# A minibinder against a Bacteroidota NUDIX hydrolase

Target sequence: MSEINAFTIRVYGLLISEGSLLLSQENIYGSIYTKLPGGGLEFGEGTIECLQREFVEEANLAIRVDNHFYTTEEFVASAFNAKMQVMSIYYTVSCADLSPLSHLPQSDFKKHGDQKLFWKKLSELSTKDVDLSIDKIVIEKLLQGLKTIQS

Starting binder: MRLSRRTERRLLAYGKRSFTRMTRNASRRYGTPAQRRQLRRLFRRVLRASDPLMRRLIFAYRLFKYAAMFGDPRRAFRDLVRAIARILRQQ

A model of the two together, with the target as the first chain:
Amino acid sequence: MSEINAFTIRVYGLLISEGSLLLSQENIYGSIYTKLPGGGLEFGEGTIECLQREFVEEANLAIRVDNHFYTTEEFVASAFNAKMQVMSIYYTVSCADLSPLSHLPQSDFKKHGDQKLFWKKLSELSTKDVDLSIDKIVIEKLLQGLKTIQS
Amino acid sequence: MRLSRRTERRLLAYGKRSFTRMTRNASRRYGTPAQRRQLRRLFRRVLRASDPLMRRLIFAYRLFKYAAMFGDPRRAFRDLVRAIARILRQQ
């Protein structure tokens, strides 16, 4: 194990519309990962600005960041760089105008960095729908919250 | 129904500002003085970039972030500046 010597701060959004959650697929050096939309915090921005920027870049959406949902509570090494420790922050978000999603270019995922967004029905959602460990925790918490409301 | 022209302009303008800010900040950490001078000239051309061209610039920035994370951020930044120049020449 390489010595951890840096942090990466990641910010992600839970966007729910009409009973579905927005997910993202991305080609990262030849492997396809399904994850929540978001990305790395840049120097000179806060977490809310970061998430708004990421949703414009990935989804072509102008979102409102509503509430904090989850921040990582245990040590997590980056799946992509063994020298980095990850801190991930999740917010619930909303969007008044989802029509920009229909104008995003299509992707066949052949190139590193290619990305696609899609809706997953909450009734069909499980932790198997995302690939990264922190996202699985978040999905579990989301589903548990939904069961409490419906019970 | 098509995305409104006003919304398209707002999202494009936001992307230009966001890209410029992020790239300028990266140049302070990883760029040479010559690269920073080149970028100031290139940023003026970003103001006129079309939406497809801006998508290519934003994608190049994402590749820079992965390359910097996995390797040498100074070399990754040099490659980013070259990519920006190449993309803008096709404008």

All structures and outcomes here were predicted, and none was measured in an experiment.

## The binder's first and third helices

The first candidate was R21M/L63R. In the binder's first helix, R21 formed salt bridges with target E45 and E49, close to target R53; in the third, L63 lay against target H112. The pair was expected to weaken binding, and no reliable complex emerged. Lost charge pairing or a charge replacing the leucine could each have been responsible.

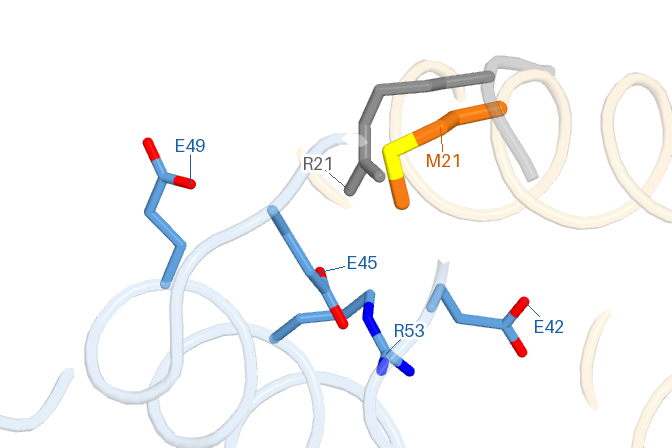
R21M beside target E42, E45, E49 and R53, with the old side chain gray, the new one orange and target residues blue. The close-ups each come from a single predicted structure, whose polar contacts are dashed; the text follows the consensus of the predictions, so the two can differ.

Y14D/R29A changed two first-helix residues. Y14 rested on target R53 and V56 and hydrogen-bonded to the R53 backbone, while R29 leaned on target F43. The variant's predicted binding was far weaker than the starting design's, with no trustworthy placement. Both mutations shortened large side chains, probably giving up packing surface.

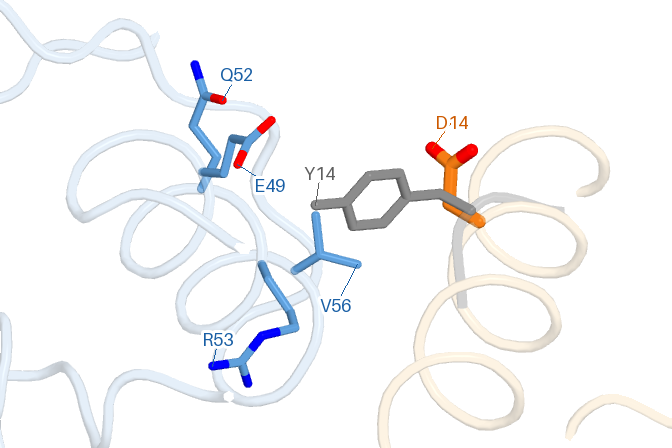
Y14D with target E49, Q52, R53 and V56.

I58S/L63K replaced third-helix residues that touched target E57 and H112, respectively. Following these mutations, the modelled complex showed greatly impaired binding and no dependable geometry. Both positions may prefer hydrophobic side chains, though neither mutation was isolated.

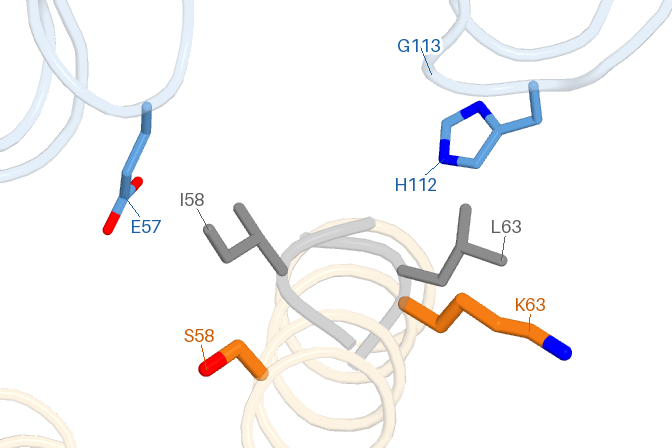
I58S/L63K with target E57, H112 and G113.

## Around target E42

Y61K replaced a third-helix tyrosine that lay against target E42 and hydrogen-bonded to it. Once this was made, the predicted interaction was greatly strengthened, and the candidate became the best design so far. K61 formed salt bridges with target E42 and E57, while binder M22 lost contact with target R53. Pairing with both carboxylates presumably outweighed the lysine's proximity to the positive R53.

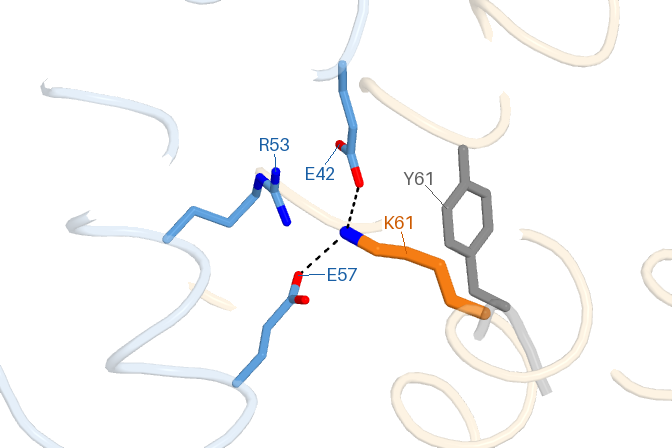
Y61K with target E42, R53 and E57.

One turn along, K65H changed a lysine that paired with target E42 and E54, hydrogen-bonded to the target's G40 backbone and also sat near R53. Given this mutation, the binder was predicted to bind better, so H65 was kept. The histidine packed and hydrogen-bonded against E42. With K61 already supplying charge, a mostly neutral ring may have eased crowding of positive groups. Elsewhere, binder L11 gained contact with target N60, and binder R21 exchanged its E45 salt bridge for a hydrogen bond to the target's G44 backbone, moving away from R53.

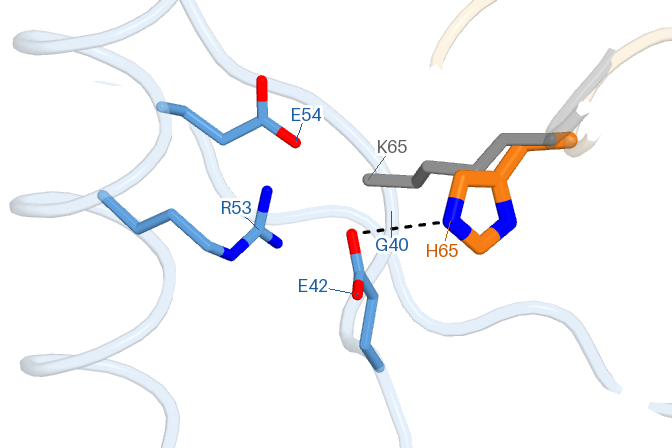
K65H with target G40, E42, R53 and E54.

## Target G44 and the surface near P100

L11Q/R21K altered that G44 partner along with a first-helix leucine nestled among target V56, N60, A62 and P100. The pair was expected to weaken binding sharply, and the binder could not be placed with confidence. Glutamine plausibly suited this largely nonpolar patch poorly, and lysine may not have reproduced the arginine's hydrogen bond.

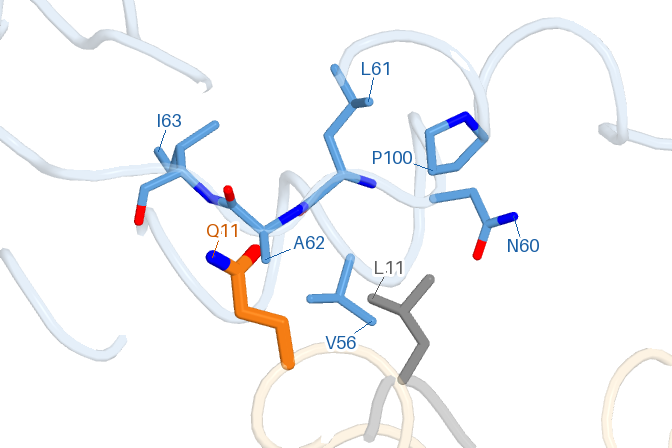
L11Q, laid onto the earlier design's pose, with target V56, N60, L61, A62, I63 and P100.

R21N/R55A again changed the G44 partner, together with a third-helix arginine touching target P105. Predicted binding was far weaker than for the best design so far, again without a reliable arrangement. Every replacement of R21 had now fared poorly, suggesting that its reach and guanidinium mattered, but each had come with another mutation.

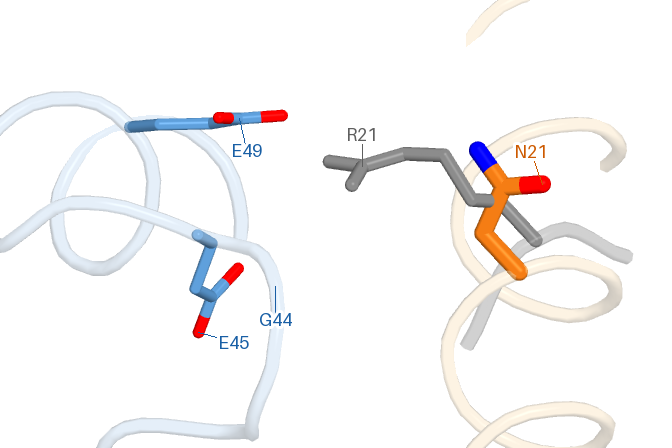
R21N with target G44, E45 and E49.

## The target's E26–Y29 segment

Y66F removed the hydroxyl from a third-helix tyrosine that packed against target E26, I28, Y29 and H112. That residue also hydrogen-bonded to E26 and, through its backbone, to Y29. Following this mutation, computed binding was severely impaired and no convincing complex formed. Since the ring remained, the hydroxyl's bond to E26 was the likely loss.

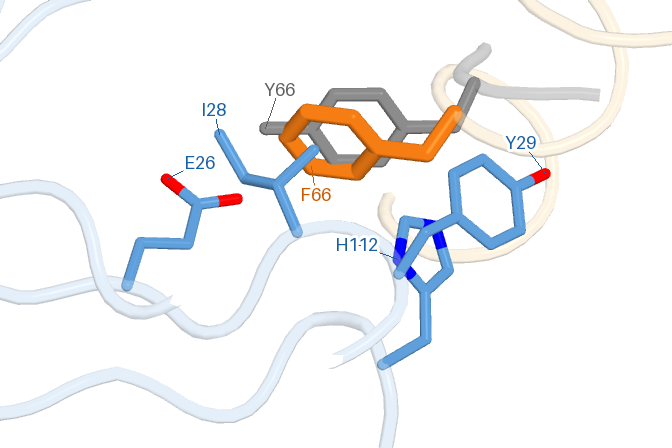
Y66F with target E26, I28, Y29 and H112.

R55V/Y66L replaced the same tyrosine and the arginine beside target P105. With both made, the predicted interaction was undermined. V55 had no persistent contact, and L66 kept only H112. Binder M69 lost target M84, while binder Y30 picked up target F43. This again suggested a need for the tyrosine's hydrogen bond, although the contacts did not explain why the penalty was smaller than with Y66F.

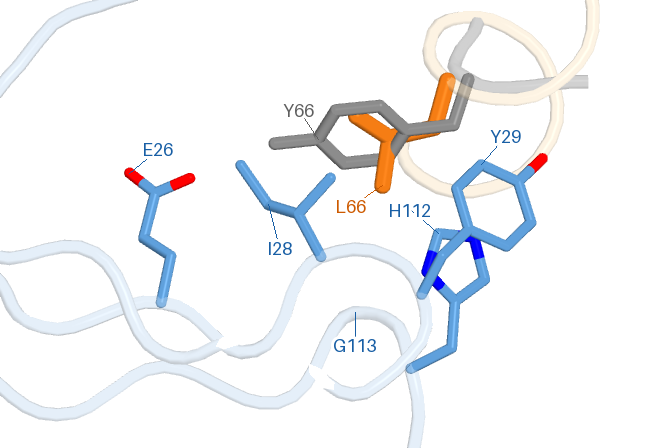
Y66L with target E26, I28, Y29, H112 and G113.

## Along the target helix carrying R53 and E57

I58L swapped the isoleucine against target E57 for its isomer. Given this mutation, the binder was predicted to bind far worse. Yet L58 still touched E57, and binder S18 gained a hydrogen bond to it. The contacts offered no explanation, though isoleucine's branching may have mattered.

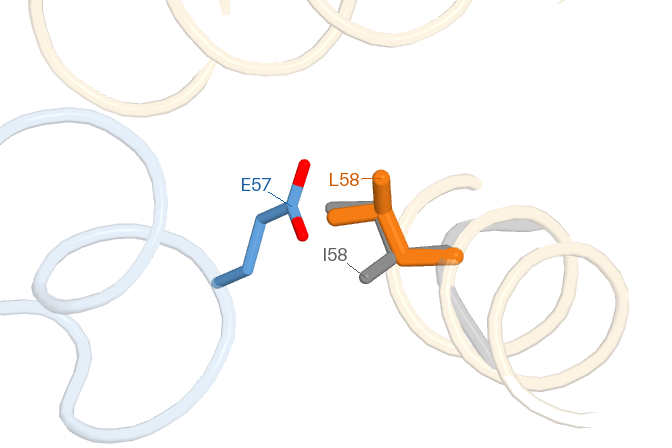
I58L with target E57.

Y14F took the hydroxyl off the first-helix tyrosine, which at this stage simply rested on target R53 and V56. It was expected to leave binding about as it was, and was not carried forward. F14 kept both contacts, although binder L11 lost V56. Here the ring apparently did the work, which would also fit the earlier result with aspartate.

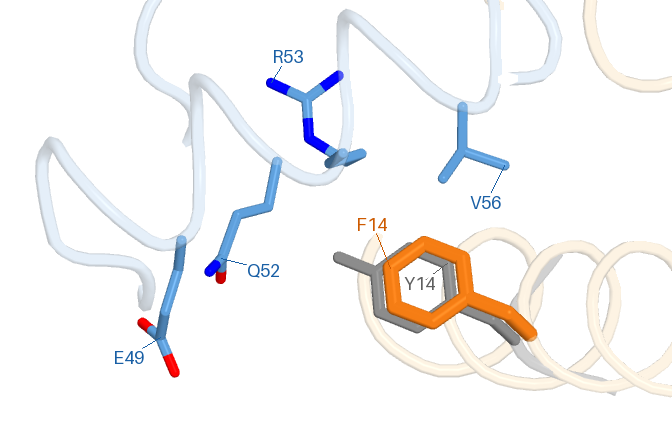
Y14F with target E49, Q52, R53 and V56.

R55I/K61Y changed the arginine touching target P105 and restored tyrosine in place of the lysine bridging target E42 and E57. The variant showed far weaker predicted binding than the best design so far, and its placement was uncertain. Losing the salt bridges fitted the earlier Y61K result, though I55 may have contributed.

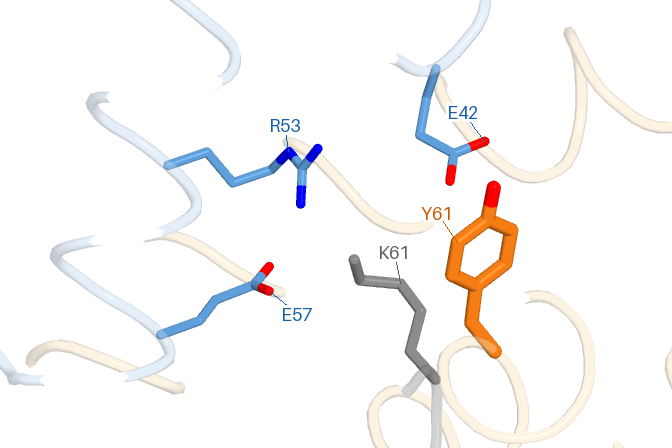
K61Y with target E42, R53 and E57.

## Target R53, F80 and Q115

S18T/F70M changed a first-helix serine that only grazed target R53 and E57, and a third-helix phenylalanine against target Y29 and F80. Following these mutations, modelled binding improved, and both were kept. T18 packed against R53, while M70 retained both aromatic partners. The added methyl or the more flexible methionine could have improved the fit; their effects were not separated.

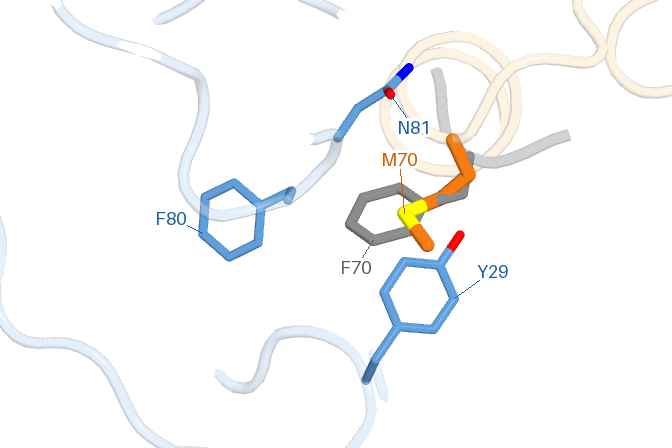
F70M with target Y29, F80 and N81.

R55D/R62P replaced two third-helix arginines. R55 just brushed target N60, H103, L104 and P105, while R62 hydrogen-bonded to target Q115 and the G113 backbone. Once these were made, the predicted interaction was badly undermined, leaving no credible docking. Proline could not supply those bonds and probably distorted the helix, though the aspartate may also have hurt.

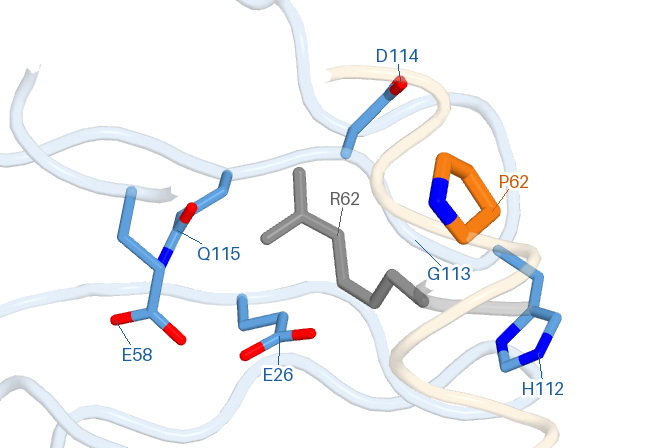
R62P, laid onto the earlier design's pose, with target E26, E58, H112, G113, D114 and Q115.

## The middle of the binder's first helix

G15L/M22S changed a glycine with no lasting target contact and a methionine lying against target E42, E45 and R53. Given this pair, the binder was predicted to bind better, and both mutations were retained. L15 packed against target V56 and E57, and S22 hydrogen-bonded to E42. Binder R21 traded its G44 bond for the E45 salt bridge, again near R53, and binder L11 lost target P100. Leucine may have filled a gap and steadied the helix, while serine suited the acidic loop, but neither was tested alone.

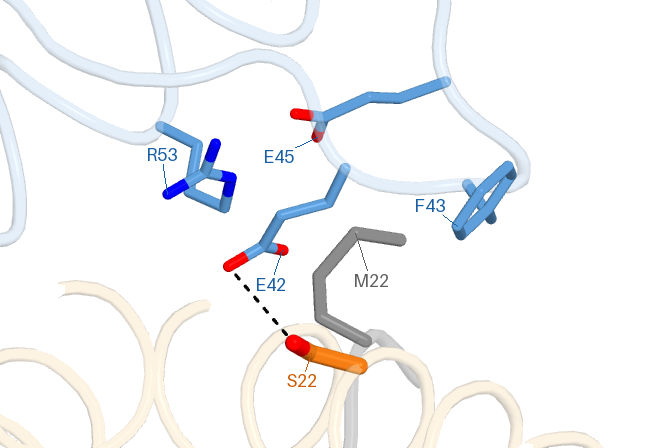
M22S with target E42, F43, E45 and R53.

## What this target wants from a binder

The best design overall carried G15L/T18 and its companions: in full, G15L/S18T/M22S/Y61K/K65H/F70M. Its interface was confidently modelled, and its predicted binding was far better than at the start.

Final binder: MRLSRRTERRLLAYLKRTFTRSTRNASRRYGTPAQRRQLRRLFRRVLRASDPLMRRLIFAKRLFHYAAMMGDPRRAFRDLVRAIARILRQQ

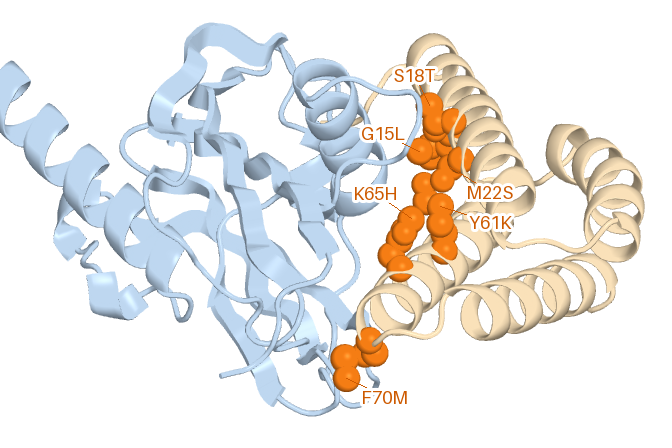
The final complex, with the target pale blue, the binder pale orange and side chains that differ from the start as orange spheres.

The predictions favored, most clearly, lysine at binder position 61 between target E42 and E57, histidine rather than another lysine at 65, tyrosine at 66 to bond with target E26, and isoleucine at 58. An aromatic ring at binder position 14 appeared sufficient against target R53 and V56.

On evidence from paired mutations, they also favored binder L11, L15 and T18 along the target helix, a small polar S22 near target E42, and M70 against target Y29 and F80. They supported keeping binder R21, R62 and L63, and more tentatively R29 and R55.

They argued against polar or charged replacements at binder positions 11, 58 and 63, aspartate at 14, and proline within the third helix. Even conservative swaps deserved caution: I58L and Y66F each carried a large predicted cost.